# Minibinder substitutions against phosphoribosylglycinamide formyltransferase 1

The target is Helicobacter phosphoribosylglycinamide formyltransferase 1.

Target sequence: MPAMHSLKLGILFSGEGSNMQNLIQKLHHKVYSRQDSPTRLEVVLCATNNPKANGLRRCVSLRMPYLVGTQDDFITAFKGCDLLLCAGYNKILSPKFLAHHKAINIHPAFLPHHKGARALERSFHSQSGLGVSVHWVSEELDSGELILQERLNLNPLESLENYTRRVHALEHRLYPQAVLKALKLCAHA

Starting binder: MTKEEEIKELKDEIYVLLLLAKSIADFLPDSYKDFKKKVNEELKEIKEKSAKETSPEGLKRLVAKAKIILEIAKKLGEEEKKKEEKK

Structure prediction before any mutation:
């Protein structure tokens, strides 16, 4: 009988942790196909640089291992992870960190538009580069290879509040799909 | 695995276990301040012993101690979560 393969995921966050919770709920303990071999995904650790992050409550609720520390701590703590997912992590991953770990990130704009901070708000006000992008993390901010992205268009007279809700909904749909694409996994038939 | 590789892996495991236990204990409310203090003292002792330890057997005993502390912290965290959900 074929052996069940397992891939280990880690998640980095700094704030509310809504994308982190969504990723855990949709991917953790789920089985997918990789070249016709069944593969289980496991989220093994969530880590934050912010001891006051509200996402820590989500980790408790989900019974997910978590730690608070620095990137040097995370290098060791994520040993054995196949992929790290940045979900609202508010620090640039250092070259030292990237030498040890592969990471992907979700960005609330249609890259290459609106790299950097406050991209959701800047794309809304400019009415350009609207959408969500998931990409590999590189040393240059928001510049790694794209994995998956999707445009959004503004509705007539749409408020920033309503647009933000649509962005978050798209992030929740797109990020799990991008993780599967990055790992070359598809739904198990 | 060589003895040196095993020692390194055990020390890395202890390091991660200490980070996990401290992170969970620190997240408990201030009503647990005596527990937090006791946990931090025990984690410091484990860290110091781990740095001096030269045998896999001794390191495995430190891993077991760290796991016990981690499990206690997890259980208290779950108890506190249940209290908040009822309120």
């Amino acid at each position: 009988m074929p052996a069940m393969h397992s891939l280990k995921l880690g998640i980095l966050f700094s704030g509310e942790g809504s994308n982190m919770q969504n990723l855990i709920q949709k991917l953790h303990h789920k089985v997918y196909s990789r070249q016709d071999s069944p593969t289980r995904l496991e989220v093994v650790l969530c880590a934050t640089n912010n001891p006051k992050a509200n996402g820590l409550r989500r980790c408790v609720s989900l019974r997910m291992p978590y730690l608070v520390g620095t990137q040097d701590d995370f290098i060791t703590a994520f040993k054995g992870c196949d992929l790290l997912l940045c979900a609202g992590y508010n620090k640039i991953l250092s070259p030292k960190f990237l030498a040890h770990h592969k990471a992907i990130n979700i960005h609330p704009a249609f890259l290459p538009h609106h790299k950097g901070a406050r991209a959701l708000e800047r794309s809304f006000h400019s009415q350009s580069g609207l959408g969500v992008s998931v990409h590999w993390v590189s040393e240059e901010l928001d510049s790694g290879e794209l994995i998956l992205q999707e445009r959004l268009n503004l509705n007539p007279l749409e408020s920033l509040e309503n647009y933000t809700r649509r962005v978050h909904a798209l992030e929740h749909r797109l990020y799990p799909q991008a993780v599967l694409k990055a790992l070359k996994l598809c739904a198990h038939a | 695995m060589t003895k040196e590789e095993e020692i390194k892996e055990l020390k890395d495991e202890i390091y991660v276990l200490l980070l996990l236990a401290k992170s969970i204990a620190d997240f408990l409310p201030d009503s647990y301040k005596d527990f937090k203090k006791k946990v931090n003292e025990e984690l410091k002792e484990i860290k110091e012993k781990s740095a001096k330890e030269t045998s896999p057997e001794g390191l495995k005993r430190l891993v077991a101690k760290a796991k016990i502390i981690l499990e206690i912290a997890k259980k208290l965290g779950e108890e506190e979560k249940k209290k908040e959900e009822k309120k």

All structures and effects on binding described here are computed, and none has been measured experimentally.

## 1. Lys81Val

Problem: Lys81, in the binder's third helix, lies against target Val60 and Ser61. What happens with valine here?

Solution: The substitution is predicted to stabilize the complex greatly, and this mutant becomes the parent sequence. Valine keeps both contacts, and its compact, nonpolar side chain probably suits Val60 better than charged lysine does.

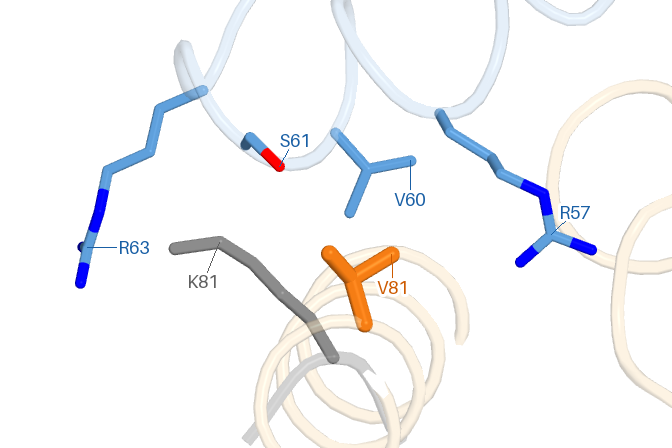
Lys81Val, with the old side chain gray, the new one orange, and target Arg57, Val60, Ser61 and Arg63 blue. Each close-up shows one of several predicted models, with close polar atoms joined by dashes; a bond that most other predictions lack is treated as absent in the text.

## 2. Ser23Tyr

Problem: Ser23, in the binder's first helix, touches target Leu67 and Val68 and hydrogen-bonds to the Val68 backbone. How does tyrosine compare?

Solution: Tyrosine is expected to reduce affinity sharply, so serine stays. The mutant cannot be placed reliably; the ring probably lacks room so near the target's backbone.

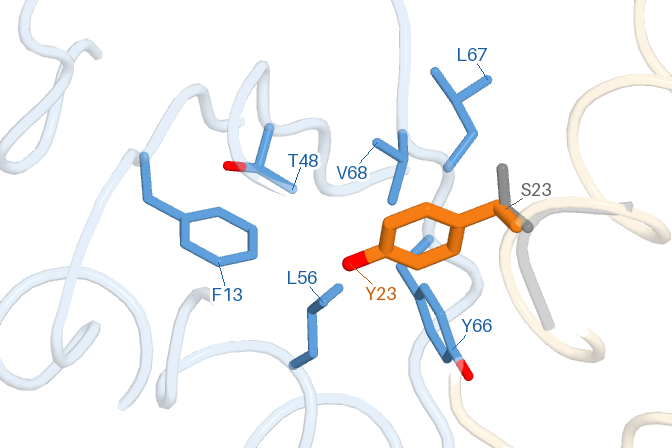
Ser23Tyr laid onto the parent's pose, near target Tyr66, Leu67 and Val68.

## 3. Tyr15Ala

Problem: Binder Tyr15, in helix 1, rests on target Asp73 and Thr76 and hydrogen-bonds to Asp73. What does alanine do?

Solution: It is predicted to destabilize the complex severely and is dropped. Alanine makes no lasting target contact, which suggests that this position needs a longer reach.

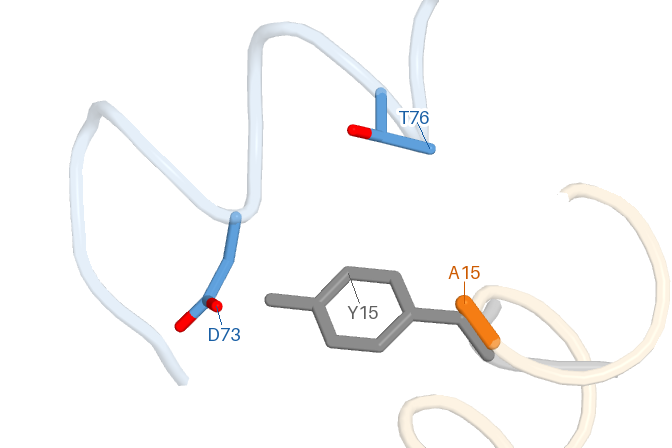
Tyr15Ala beside target Asp73 and Thr76.

## 4. Leu20Gln

Problem: Binder Leu20, in helix 1, contacts target Leu67. How does a polar glutamine fare?

Solution: Glutamine is expected to enhance affinity and joins the parent sequence. It also touches Leu67, so the contacts do not explain the gain.

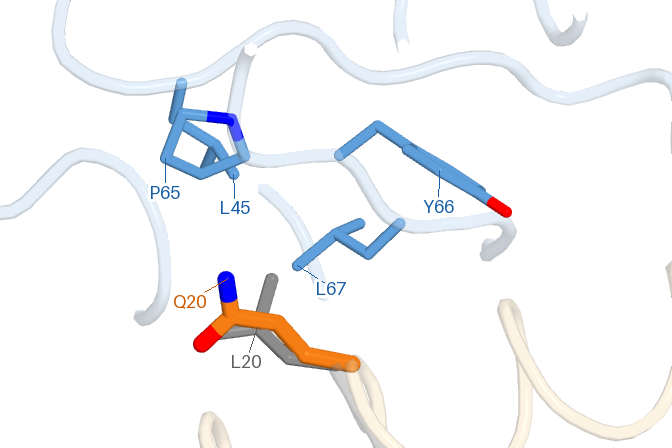
Leu20Gln near target Leu45, Pro65, Tyr66 and Leu67.

## 5. Val16Ile

Problem: Binder Val16, in helix 1, sits against Thr76 and Ala77 of a target helix. What follows from isoleucine's extra carbon?

Solution: The substitution is predicted to destabilize the complex, and valine remains. Isoleucine keeps both partners, but binder Tyr15 loses contact with Thr76, perhaps because the added bulk disturbs neighboring packing.

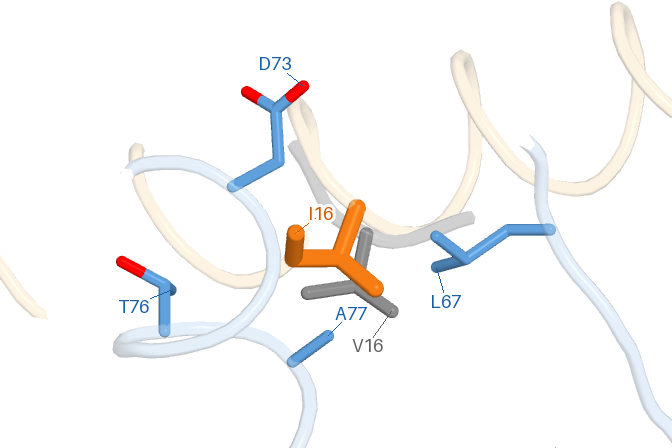
Val16Ile with target Asp73, Thr76 and Ala77.

## 6. Leu19Met

Problem: Binder Leu19, in helix 1, touches target Leu67 and Asp73. What if it becomes methionine?

Solution: This is expected to reduce affinity, so leucine is retained. Methionine meets Asp73 but loses Leu67, suggesting that branched leucine fits that hydrophobic neighbor better than a flexible chain does.

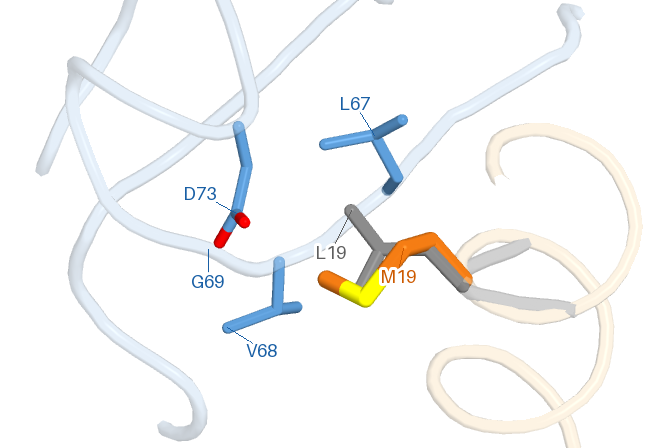
Leu19Met near target Leu67, Val68, Gly69 and Asp73.

## 7. Ser23Tyr

Problem: With Gln20 in place, binder Ser23 touches target Tyr66 as well as Leu67 and Val68, and keeps its hydrogen bond. How does tyrosine fare in this setting?

Solution: Again it is predicted to destabilize the complex greatly, and is discarded. No dependable pose emerges, consistent with a site too tight for a ring.

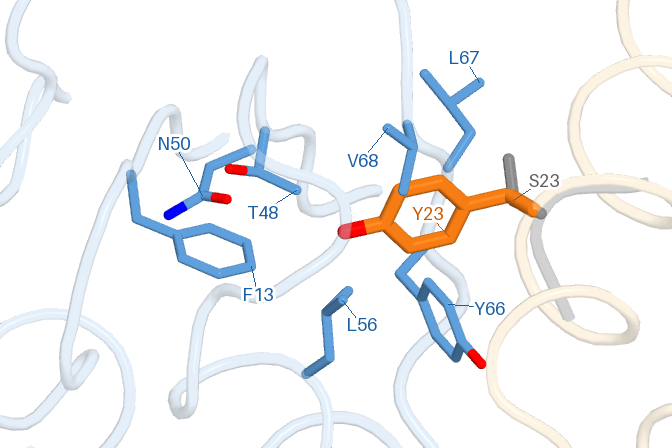
Ser23Tyr overlaid on the parent's pose, beside target Leu56, Tyr66, Leu67 and Val68.

## 8. Glu85Ser

Problem: Binder Glu85, near the end of helix 3, only grazes target Ser61. Does switching to serine matter?

Solution: Predicted affinity is essentially unchanged, and the parent sequence stands. Serine has no persistent target contact, so neither residue seems to contribute much.

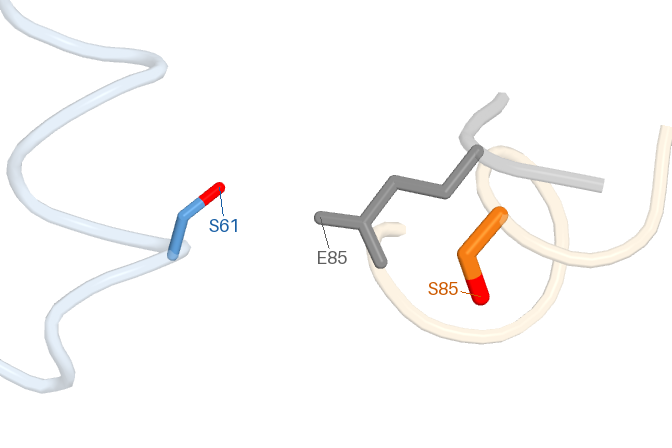
Glu85Ser beside target Ser61.

## 9. Val16Phe

Problem: Binder Val16 still lies against target Thr76 and Ala77. What does an aromatic ring do here?

Solution: Phenylalanine is expected to reduce affinity steeply and is not kept. Its placement is uncertain, but together with isoleucine it suggests little room beyond valine's size.

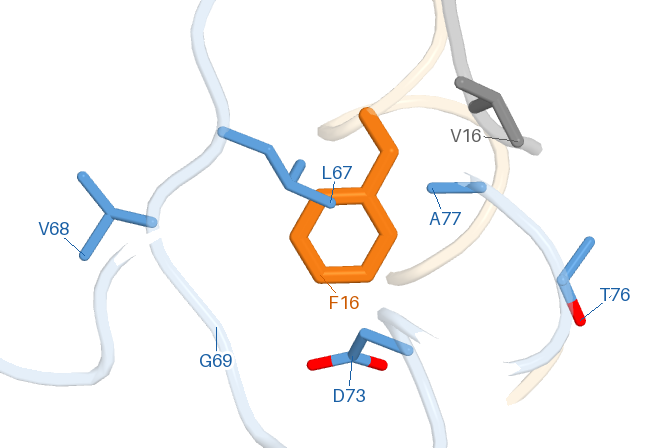
Val16Phe near target Leu67, Asp73, Thr76 and Ala77.

## 10. Phe27Tyr

Problem: Binder Phe27, in helix 1, covers Leu56, Arg57 and Val60 on a target helix. What does adding a hydroxyl change?

Solution: The predicted stability of the complex is about the same, so phenylalanine stays. Tyrosine preserves the packing and hydrogen-bonds to the Arg57 backbone. The cost of stripping water from the hydroxyl may offset that bond.

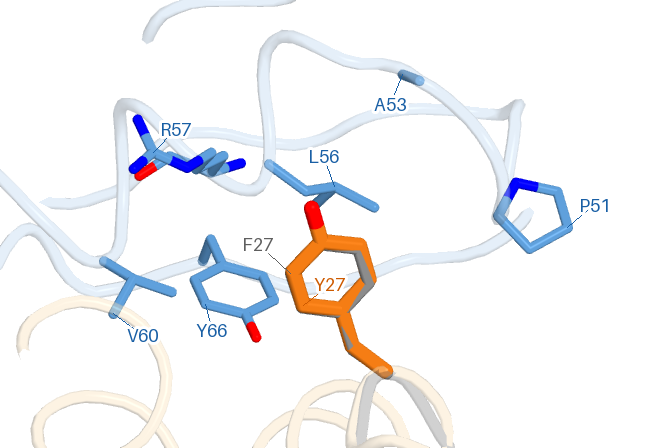
Phe27Tyr with target Leu56, Arg57 and Val60.

## 11. Lys74Phe

Problem: Binder Lys74, in helix 3, has no consistent contact with the target. What happens with phenylalanine?

Solution: The substitution is predicted to stabilize the complex and is carried forward. The ring meets target Val60, Arg63, Met64 and Tyr66, while binder Ser23 gains a backbone hydrogen bond to Tyr66. Covering this largely nonpolar patch probably supplies the benefit.

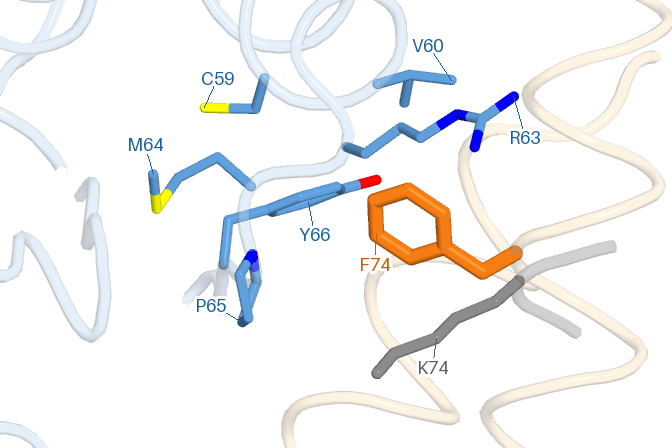
Lys74Phe among target Val60, Arg63, Met64 and Tyr66.

## 12. Gln20Leu

Problem: Binder Gln20 now touches target Leu45 and Leu67. With Phe74 in the binder, what does restoring leucine do?

Solution: It is expected to reduce affinity greatly, so glutamine remains. Leucine trades Leu45 for target Tyr66. Binder Phe74 loses target Val60 and Tyr66, and binder Ser23 loses its backbone bond to Tyr66. Leucine may shift the local packing, although it also trailed glutamine before Phe74 was present.

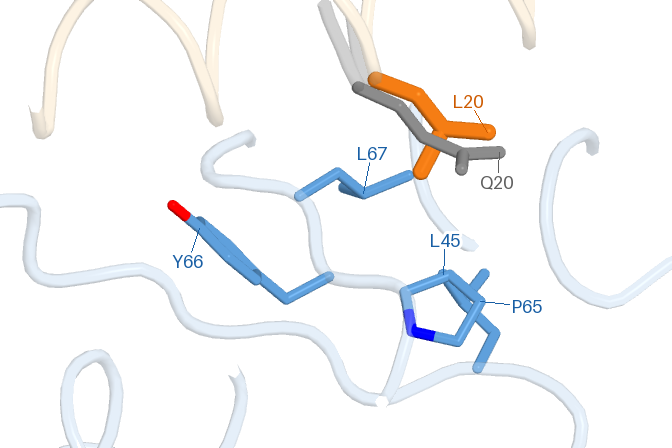
Gln20Leu near target Leu45, Tyr66 and Leu67.

## 13. Glu84Gln

Problem: Binder Glu84, in helix 3, forms a salt bridge with target Arg57. What if glutamine removes the charge?

Solution: Affinity is expected to hold roughly steady, and the parent sequence is unchanged. Glutamine hydrogen-bonds to Arg57, which apparently serves about as well as the salt bridge.

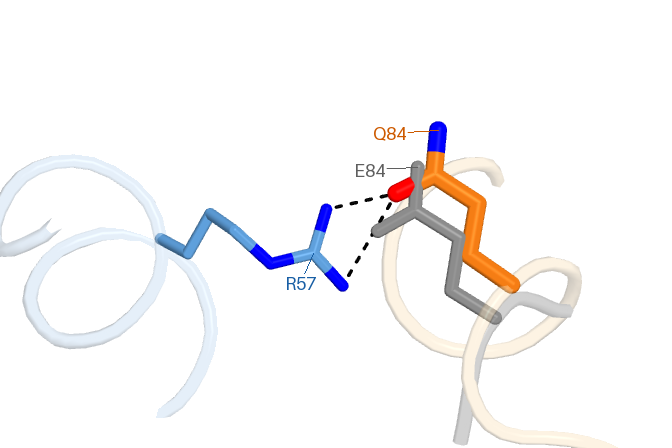
Glu84Gln beside target Arg57.

## 14. Tyr15Arg

Problem: Binder Tyr15 leans on target Asp73 and hydrogen-bonds to it. How does a positively charged arginine compare?

Solution: The mutant is predicted to form an about equally stable complex, and tyrosine stays. Arginine hydrogen-bonds to target Thr76 instead of pairing with Asp73. Unlike alanine, it still reaches the target, which may explain why it is tolerated.

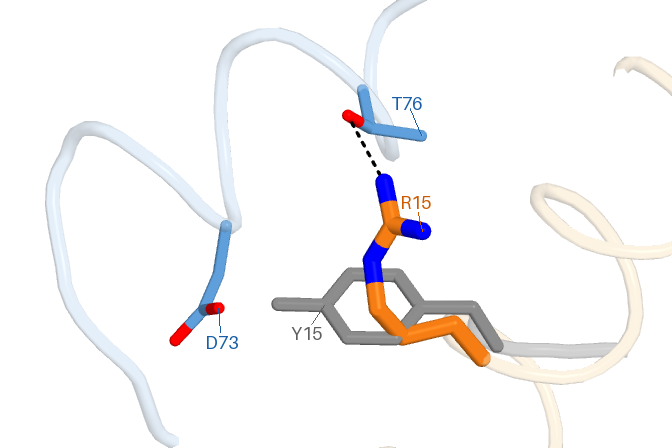
Tyr15Arg with target Asp73 and Thr76.

## 15. Phe74Trp

Problem: Binder Phe74 nestles against target Val60, Arg63, Met64 and Tyr66. What comes of a larger ring?

Solution: Expected affinity hardly moves, so phenylalanine is retained. Tryptophan has the same partners, and binder Val81 picks up target Ser61. Either ring seems sufficient to cover the patch.

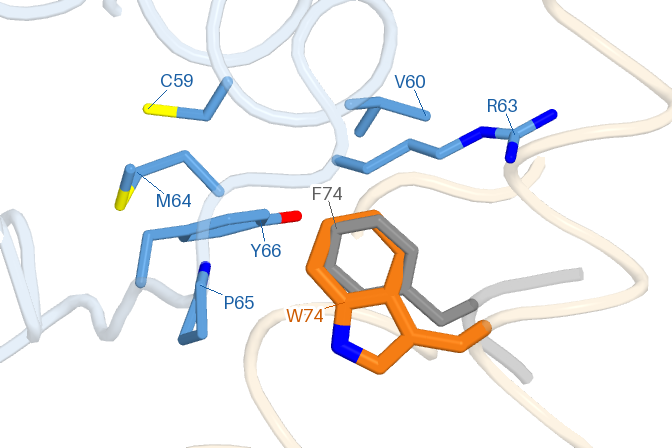
Phe74Trp among target Val60, Arg63, Met64 and Tyr66.

## 16. Glu78Asp

Problem: Binder Glu78, in helix 3, lies along target Arg63 and forms a salt bridge with it. What happens with the same charge on a shorter chain?

Solution: Aspartate is predicted to destabilize the complex and is set aside. The salt bridge survives, but the packing against Arg63 disappears. Binder Phe74 also loses target Val60, and binder Ser23 its backbone bond to target Tyr66. Glutamate's length therefore seems to matter.

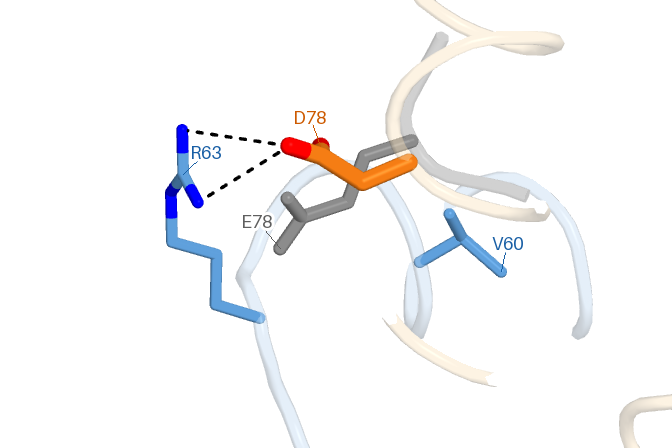
Glu78Asp near target Val60 and Arg63.

## 17. Ile24Ala

Problem: Binder Ile24, in helix 1, rests against target Tyr66. What does trimming it to alanine do?

Solution: The substitution is expected to enhance affinity and is kept. Alanine only brushes Tyr66, binder Ser23 loses its backbone bond to that residue, and binder Phe74 loses target Val60. These losses do not explain the gain, though relief of crowding might. They also caution against blaming the same two lost contacts for the Gln20Leu and Glu78Asp outcomes.

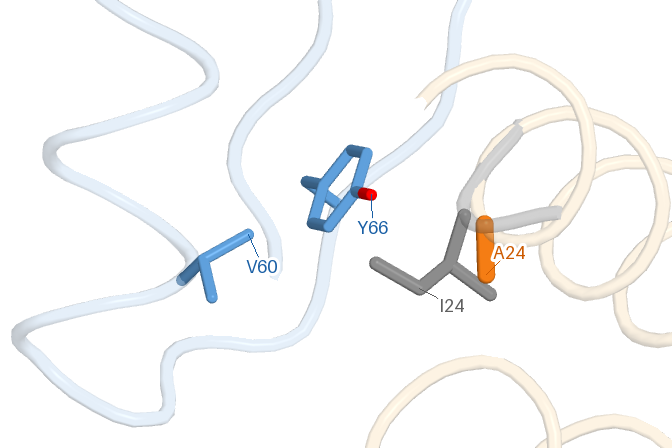
Ile24Ala beside target Val60 and Tyr66.

## What the predictions favor

The best design is Leu20Gln/Ile24Ala/Lys74Phe/Lys81Val. It is predicted to form a far more stable complex than the starting binder, and its interface is modeled with confidence.

Final sequence: MTKEEEIKELKDEIYVLLLQAKSAADFLPDSYKDFKKKVNEELKEIKEKSAKETSPEGLKRLVAKAKIILEIAFKLGEEEVKKEEKK

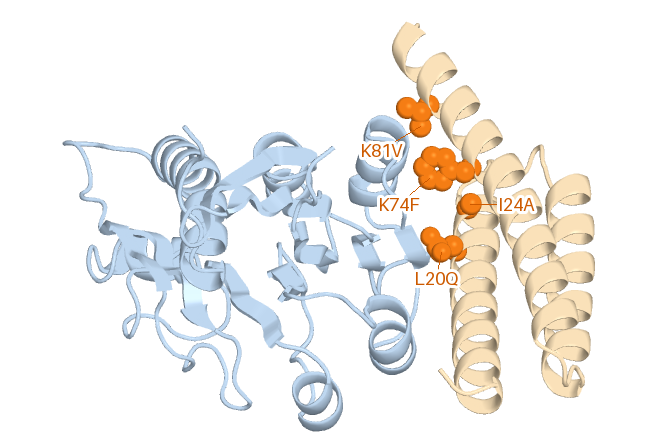
The final complex, with the target pale blue, the binder pale orange and the side chains that differ from the start as orange spheres.

Along binder helix 1, the predictions favor a close fit over added bulk: Val16 against target Thr76 and Ala77, Leu19 and Gln20 against target Leu67, a small Ser23 bonded to the backbone of target Val68, and alanine at 24. Position 15 suits a long hydrogen-bonding side chain, either tyrosine or arginine. Position 27 accepts phenylalanine or tyrosine over target Leu56, Arg57 and Val60.

Along binder helix 3, they favor an aromatic ring at 74 against target Met64 and Tyr66, a compact nonpolar Val81 on target Val60, and Glu78 for both packing and a salt bridge with target Arg63. Positions 84 and 85 each tolerate losing their charge.

The modeled outcomes argue against enlarging binder positions 16 or 23, shortening 15 or 78, and using methionine at 19, leucine at 20, or lysine at 74 or 81.